The centrepiece of this site is an arginine on a target helix, which the starting nanobody meets with both side chains and backbone. The target is a Fur family ferric uptake regulator from Bacillota, possibly just one domain of it.

Target sequence: MRYSYQRQRILDYVSDSHAHPSAATVYDALRESMPRLSLGTVYRNLNQLSDAGRIRKIILPDGTCRFDGGMHPHSHIVCSGCGAILDVIPPELPELAAAVREQTGFTLDTFETVMHGRCPACQK

Starting nanobody: QVQLQESGGGLVQPGGSLRLSCAASGDISSIFARGWYRQSPGKQRELVATIFVSGETYHVYSVKGRFTISRENAKNAWYLQMNSLKPEDTGVYYCHAVLWSDEESWGQGTQVTVSS

Here is the predicted structure of the unmutated complex.
């Protein structure tokens, strides 16, 4: 992947964010300091960074994408009512590791998941 | 390289409609995002709408509900349907393509004028 100033600024923004921004959110945040930046360019760089493993792409049920710069394994829960995304640090799941080993022979190093549910506000 | 040509601009009364078209030619298989931008007199070029390769669309708030971006992959074209036009929509509209490489392409622009 070729280094560029635009790509580095995009990576820095996503890496520092805990809000799992969309391409539009990243664009809105950077366009004042980078007035030549286009939304299409932000979107391309986010996908290239994701393909290279520098960030993660989260695909929501409606097909839209969010981006996560977290460097450690973790999971997300998405509210089916309002679309809120929260980080979840799952408990140790030795049964999952055992099942993966039994079914595939792999040692489970890490896993990621996107869970779906309803937040307290949307449960009412 | 990708070449873009806009069409469909013109003069229209407030409340009217126009449909802009962008025809792409050249190395079109590498286009990753397609968009429309506009530039009003004395202002900077601003985003209007984008359609991503996934099919996901984004419209800026000022046009949401009035403008719709769409694409027709078989014709290598994308469109901006503009309804309920207002005088503040007046400007030069540019189609824009972002390629998977570090390249992007702009059309030459088409004038849209909304006046009574």
């Amino acid at each position: 992947m070729r280094y560029s100033y635009q790509r580095q600024r995009i990576l820095d923004y996503v890496s520092d964010s805990h809000a799992h921004p969309s391409a539009a959110t990243v664009y809105d945040a950077l366009r004042e300091s980078m007035p030549r930046l286009s939304l299409g360019t932000v979107y391309r760089n986010l996908n290239q960074l994701s393909d290279a493993g520098r960030i993660r792409k989260i695909i929501l049920p409606d097909g839209t994408c969010r981006f996560d710069g977290g460097m450690h394994p973790h999971s997300h829960i998405v509210c089916s009512g309002c679309g809120a995304i929260l980080d979840v640090i799952p408990p140790e799941l030795p049964e999952l590791a055992a099942a993966v080993r039994e079914q595939t022979g792999f040692t489970l190093d890490t896993f990621e998941t996107v869970m779906h549910g309803r937040c307290p506000a949307c449960q009412k | 390289q990708v070449q873009l040509q806009e069409s469909g601009g013109g003069l229209v009364q407030p409340g009217g409609s126009l449909r802009l078209s962008c025809a792409a030619s050249g190395d079109i298989s590498s286009i990753f995002a397609r968009g429309w931008y506009r530039q009003s007199p004395g202002k900077q070029r601003e985003l209007v709408a984008t359609i991503f390769v996934s099919g996901e669309t984004y419209h800026v708030y000022s046009v949401k509900g009035r403008f719709t971006i769409s694409r027709e992959n078989a014709k290598n074209a994308w469109y901006l349907q503009m309804n309920s036009l207002k005088p503040e929509d007046t400007g030069v509209y540019y189609c824009h393509a972002v390629l998977w490489s570090d390249e992007e392409s702009w059309g030459q622009g088409t004038q849209v004028t909304v006046s009574s």

Numbering runs sequentially along each chain, not by an antibody scheme. All structures and binding effects here are computed, and none has been checked by experiment.

That arginine is Arg44. The binder's CDR3 runs past it, while CDR2 and framework residues gather around target Leu39 and Tyr43. Each candidate carries replacements in the binder and is compared with the parent, the best design so far.

## Candidate 1: F32L and E103G

Phe32 in CDR1 rests against target Tyr43, Arg44 and Asn47, while Glu103 in CDR3 makes a backbone hydrogen bond with Arg44. The candidate ranks far worse and has no reliable pose. Leucine offers less surface and glycine may loosen the loop, but their effects cannot be separated.

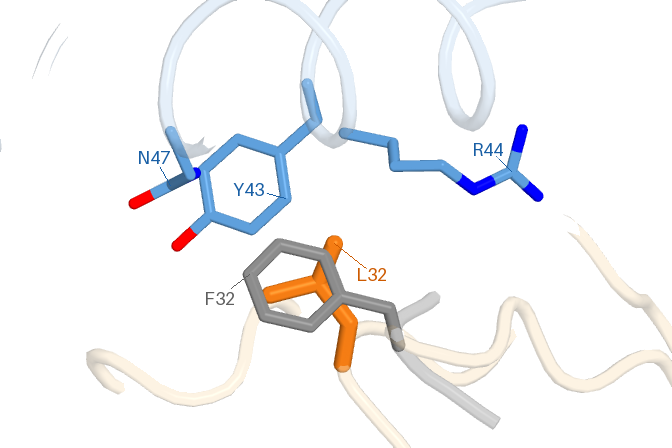
F32L beside target Tyr43, Arg44 and Asn47, with the old side chain gray, the new one orange and target residues blue. Dashes in these pictures mark polar contacts in a single prediction; the description keeps to bonds found in a majority of the models.

## Candidate 2: T50D and Y58L

In CDR2, Thr50 grazes target Leu39, and Tyr58 lies against Ala24 and Leu39. The result is a large predicted loss, with no convincing placement. Putting a charge beside a hydrophobic patch while removing a ring from it could hurt twice over.

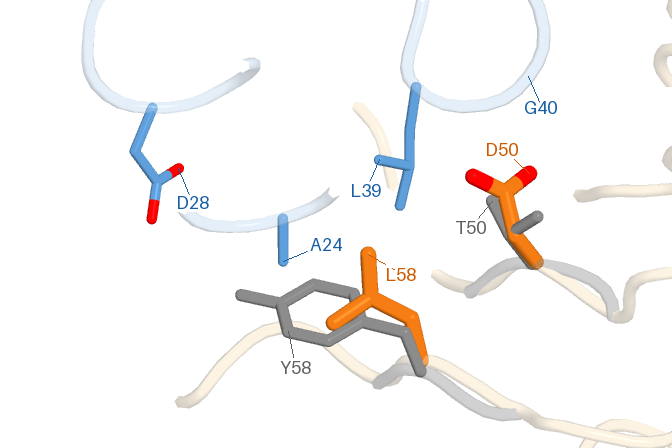
T50D and Y58L overlaid on the parent's pose, near target Ala24, Asp28, Leu39 and Gly40.

## Candidate 3: F32D and E56V

Phe32 covers target Tyr43, Arg44 and Asn47, and Glu56 in CDR2 leans on Thr64. This pair ranks far worse, and the model cannot settle on a complex. Aspartate might suit an arginine, but it is a poor partner for a tyrosine ring. The valine could also be responsible.

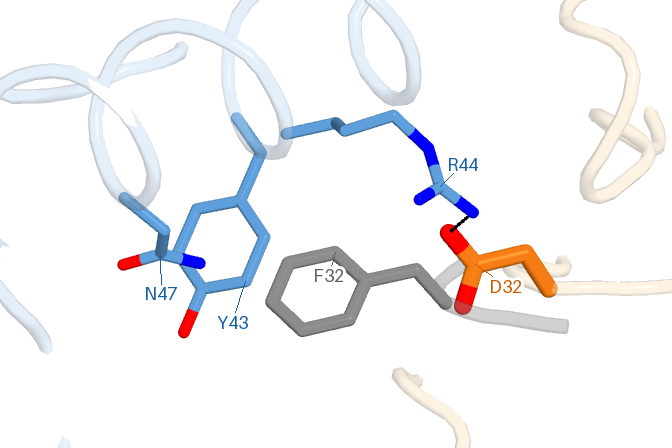
F32D near target Tyr43, Arg44 and Asn47.

## Candidate 4: F52Y and E56R

Phe52 in CDR2 contacts target Leu39 and Tyr43, and Glu56 touches Thr64. A large predicted loss follows, without a dependable pose. The added hydroxyl may fit badly in nonpolar surroundings, or the charge reversal may be unwelcome.

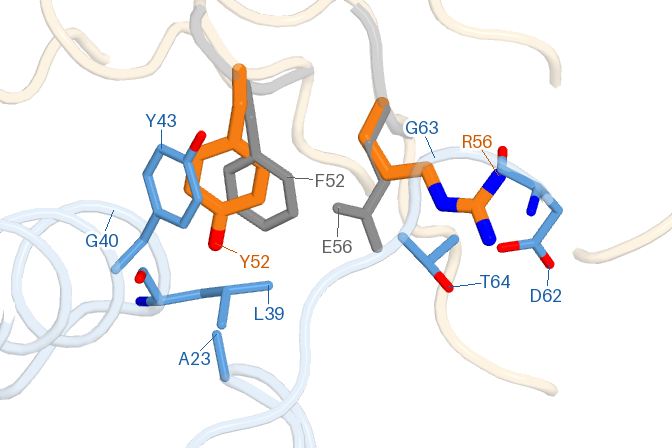
F52Y and E56R overlaid on the parent's pose, near target residues including Leu39, Tyr43 and Thr64.

## Candidate 5: W100R and D102W

Trp100 in CDR3 lies against target Asn47 and Gln48, with a backbone hydrogen bond to the latter. Asp102 forms salt bridges with target Arg2 and Arg7. The candidate ranks far worse and its placement is uncertain. Removing an acid and adding a base probably clashes with this arginine-rich surface.

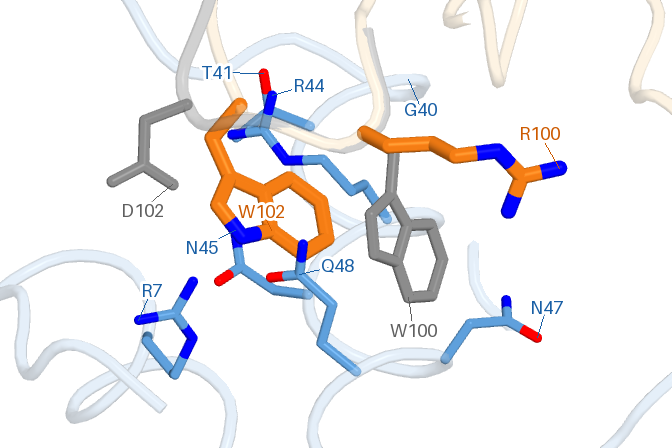
W100R and D102W overlaid on the parent's pose, near target residues including Arg7, Arg44, Asn47 and Gln48.

## Candidate 6: V53T and D102T

Val53 in CDR2 only brushes target Tyr43, while Asp102 pairs with Arg2 and Arg7. This one ranks worse, again without a trustworthy pose. Threonine cannot form those salt bridges, a plausible cause, though the added polarity at 53 may contribute.

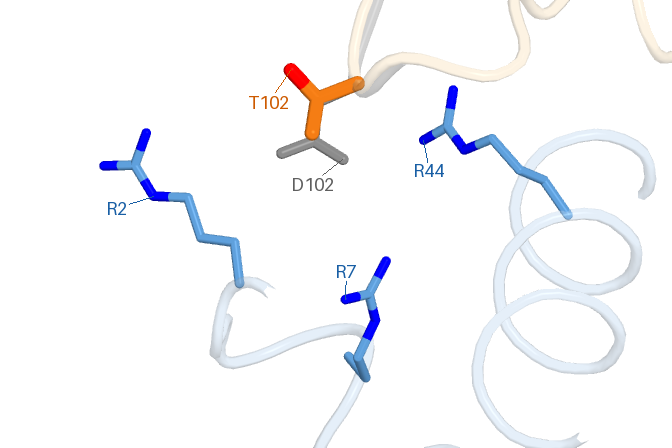
D102T near target Arg2, Arg7 and Arg44.

## Candidate 7: V53L

Here Val53, with its light touch on target Tyr43, is replaced alone. The predicted loss is large, and no clear binding mode emerges. So faint a contact does not explain this. Valine's size and shape may matter to the CDR2 loop itself.

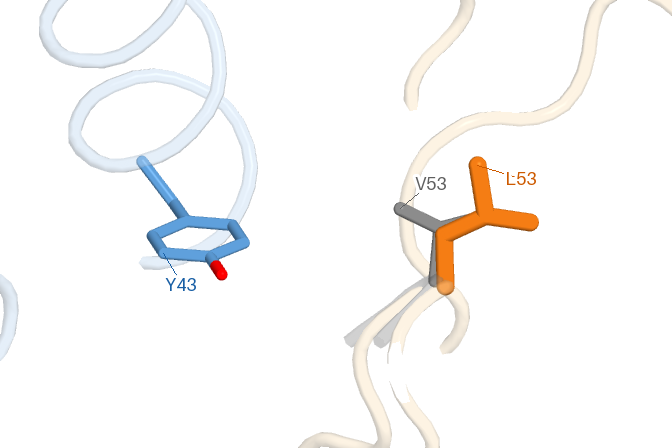
V53L next to target Tyr43.

## Candidate 8: H96Q and L99Q

In CDR3, His96 hardly reaches target Ser38, and Leu99 hydrogen-bonds to Arg44 through the backbone. The candidate ranks better and becomes the parent.

Gln96 now hydrogen-bonds to target Ser38, and Gln99 keeps the backbone bond. The binder's Glu104 gains hydrogen bonds to target Ser38 and Thr41, while Glu103 loses its bond to Arg44. A fuller polar network around the two target hydroxyls is the likely benefit, though neither replacement is tested alone.

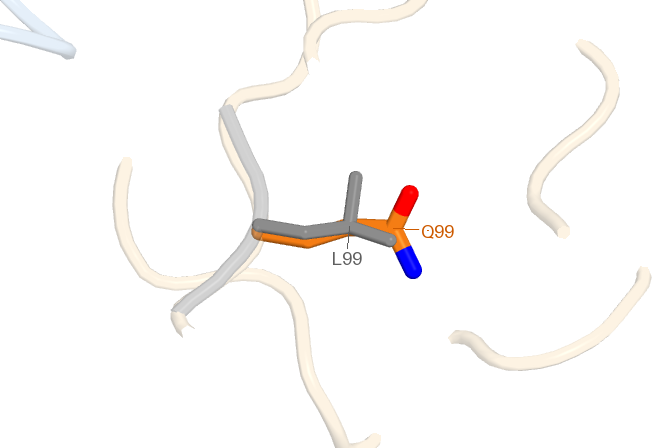
L99Q, with no target residue close enough to be drawn.

## Candidate 9: S101T and E103Y

In this parent's CDR3, Ser101 has no consistent target contact and Glu103 only skims Arg44. The pair brings a predicted gain, and both replacements carry forward. Thr101 and Tyr103 each make a backbone hydrogen bond with target Arg44. Since the backbone is involved, one or both side chains may help by shaping the loop.

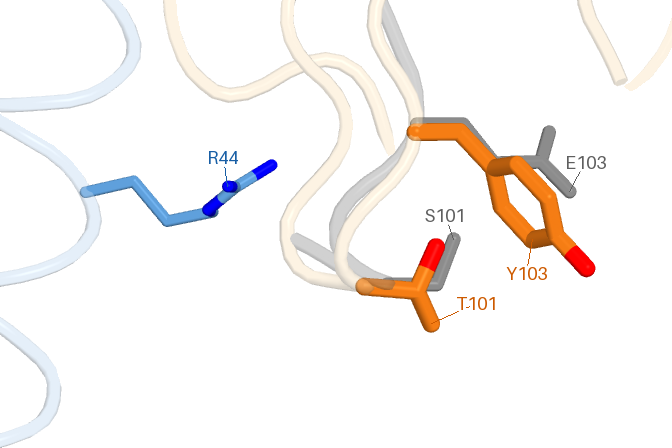
S101T and E103Y near target Arg44.

## Candidate 10: Y58I

Tyr58 sits against target Ala24 and Leu39. With isoleucine there, the design ranks far worse and has no reliable pose. This single replacement agrees with candidate 2 and suggests that hydrophobicity is not enough: the patch seems to need tyrosine's reach, flat ring or hydroxyl.

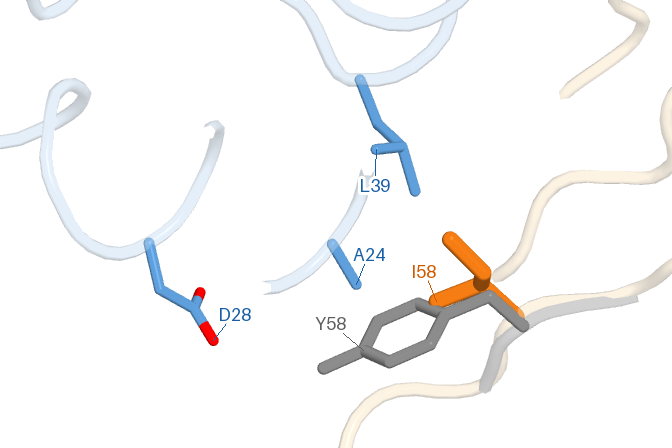
Y58I overlaid on the parent's pose, near target Ala24, Asp28 and Leu39.

## Candidate 11: F52S and E104L

Phe52 bridges target Leu39 and Tyr43, and Glu104 hydrogen-bonds to Ser38 and Thr41. Replacing both gives a large predicted loss and no credible complex. Serine is too small to stand in for the ring, and a leucine side chain cannot hydrogen-bond, so either could account for it.

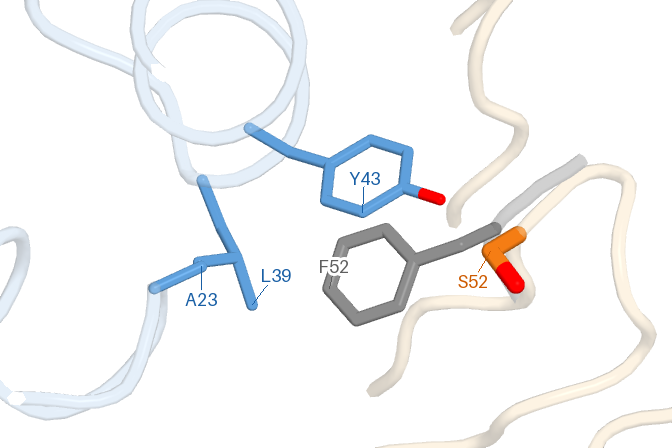
F52S overlaid on the parent's pose, near target Ala23, Leu39 and Tyr43.

## Candidate 12: F32L and W100L

Phe32 contacts target Tyr43, Arg44 and Asn47, while Trp100 lies against Asn47 and Gln48. The double leucine ranks worse. Leu32 keeps Tyr43 and Arg44 but misses Asn47, Leu100 retains only the backbone bond to Gln48, and the binder's Ala33 comes off target Gly40. Losing the broad tryptophan surface is a plausible cause, though it is not isolated.

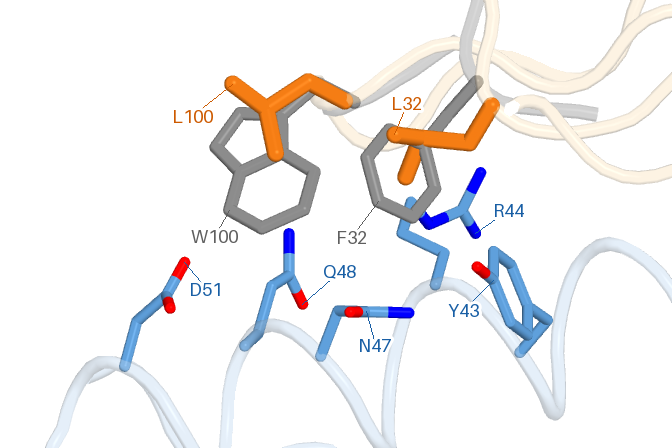
F32L and W100L near target Tyr43, Arg44, Asn47, Gln48 and Asp51.

## Candidate 13: Q96P

Gln96 hydrogen-bonds to target Ser38. The proline version ranks far worse, with no dependable placement. Proline lacks the side-chain amide and also the backbone NH, so it may both remove the bond and distort the base of CDR3.

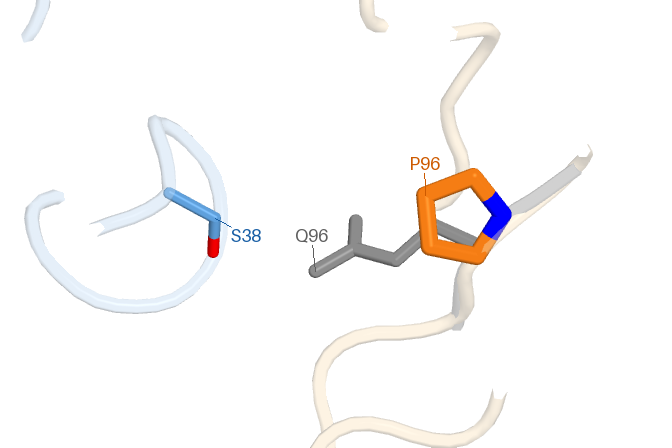
Q96P overlaid on the parent's pose, beside target Ser38.

## Candidate 14: F32P

Phe32 again starts out against target Tyr43, Arg44 and Asn47. Proline yields a predicted gain and joins the parent.

Pro32 keeps Tyr43 and Arg44 but not Asn47, and the binder's Trp100 no longer packs against target Gln48. The contacts therefore do not explain the gain. Leu32 touches the same target residues, so proline's contribution may be to stiffen CDR1 in a useful shape.

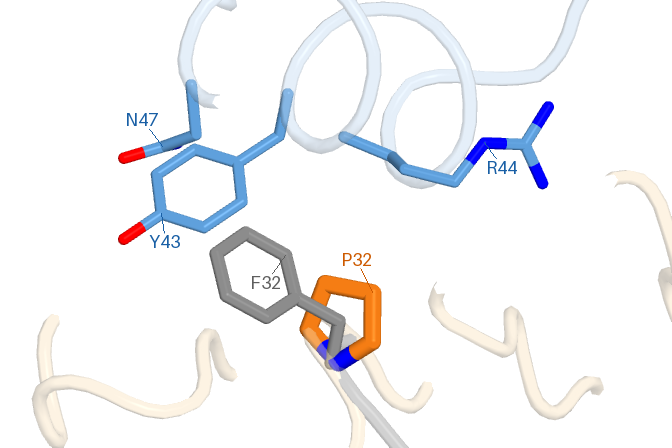
F32P near target Tyr43, Arg44 and Asn47.

## Candidate 15: T101E

Thr101 makes a backbone hydrogen bond with target Arg44. The candidate ranks about level with the parent, so threonine stays. Glu101 keeps that bond and adds no salt bridge, suggesting that this position works mainly through its backbone.

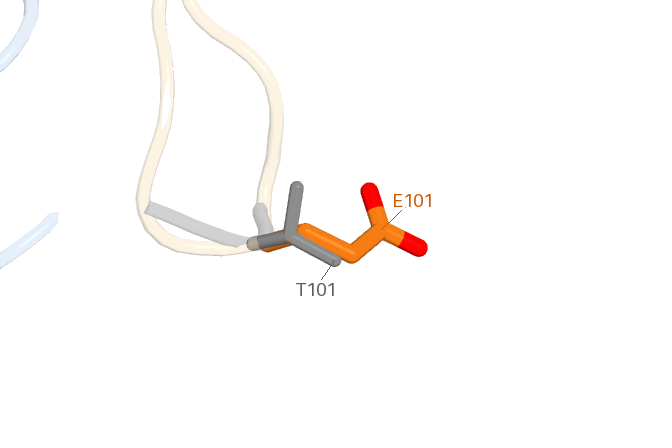
T101E, with no target residue near enough to be drawn.

## Candidate 16: E56Y

Glu56 leans on target Thr64, which lies in a strand. Tyrosine produces a large predicted loss and leaves the pose unresolved. The valine and arginine candidates, each carrying a second replacement, also lose heavily. Glutamate's charge or slim shape may matter, but the one contact does not say which.

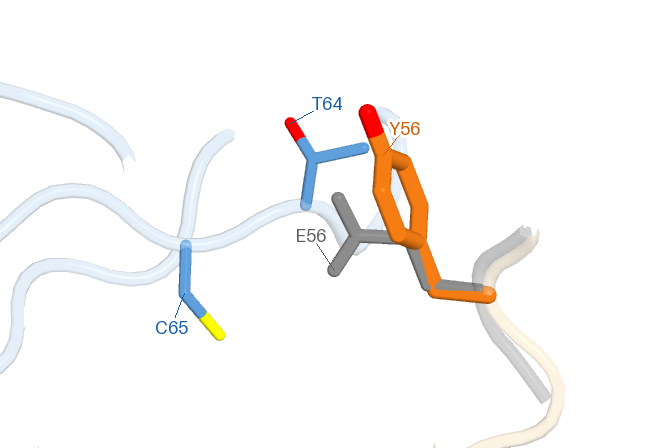
E56Y overlaid on the parent's pose, near target Thr64 and Cys65.

## Candidate 17: S54D and W100F

Ser54 in CDR2 just grazes target Tyr43. Trp100 now rests on target Arg44 and Asn47, with its backbone bond to Gln48. The pair ranks far worse. Asp54 makes only glancing contacts with target Tyr43, Gly63 and Cys65, and Phe100 keeps the backbone bond but loses the packing. As with leucine, the smaller side chain may leave too much uncovered, although the new charge could share the blame.

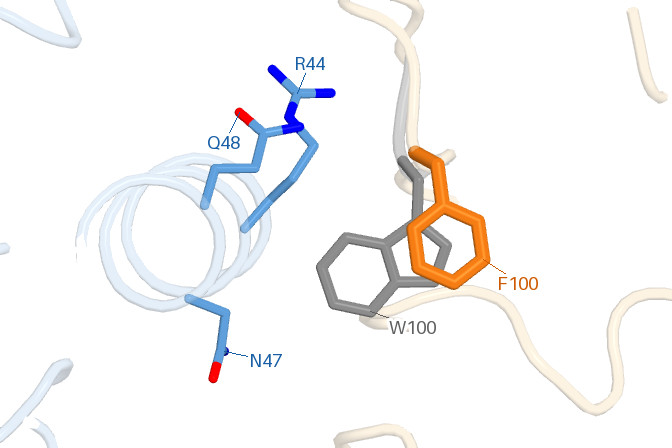
W100F near target Arg44, Asn47 and Gln48.

## What this target wants

The best design is candidate 14, carrying F32P, H96Q, L99Q, S101T and E103Y. It ranks far better than the start, and its predicted interface is moderately confident.

Final nanobody: QVQLQESGGGLVQPGGSLRLSCAASGDISSIPARGWYRQSPGKQRELVATIFVSGETYHVYSVKGRFTISRENAKNAWYLQMNSLKPEDTGVYYCQAVQWTDYESWGQGTQVTVSS

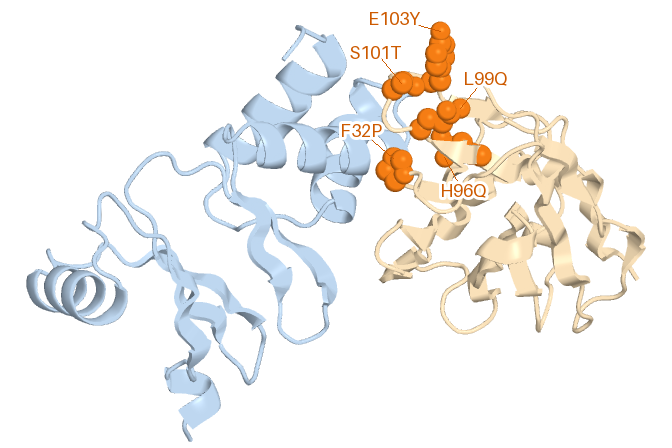
The final complex, with the target pale blue, the binder pale orange and side chains that differ from the start as orange spheres.

The predictions favor hydrophobic cover around target Leu39, supplied by the binder's Phe52 and Tyr58 together with framework Leu47. Framework Tyr37 adds a hydrogen bond to the Leu39 backbone. Beside it, target Ser38 and Thr41 suit polar partners, here Gln96 and Glu104.

Around target Arg44, the models favor backbone hydrogen bonds from binder positions 99 and 101, the broad ring of Trp100, and an acid at 102, which ends up bridging Arg7 and Arg44. The evidence for Phe52, Trp100, Asp102 and Glu104 comes from paired replacements, so it is less direct. At 32, compact proline is preferred to phenylalanine against target Tyr43 and Arg44.

The predictions argue against aliphatic substitutes for Tyr58, proline at 96, and adding positive charge to CDR3 while removing its acid. They also favor leaving Val53 and Glu56 alone, however modest their contacts look.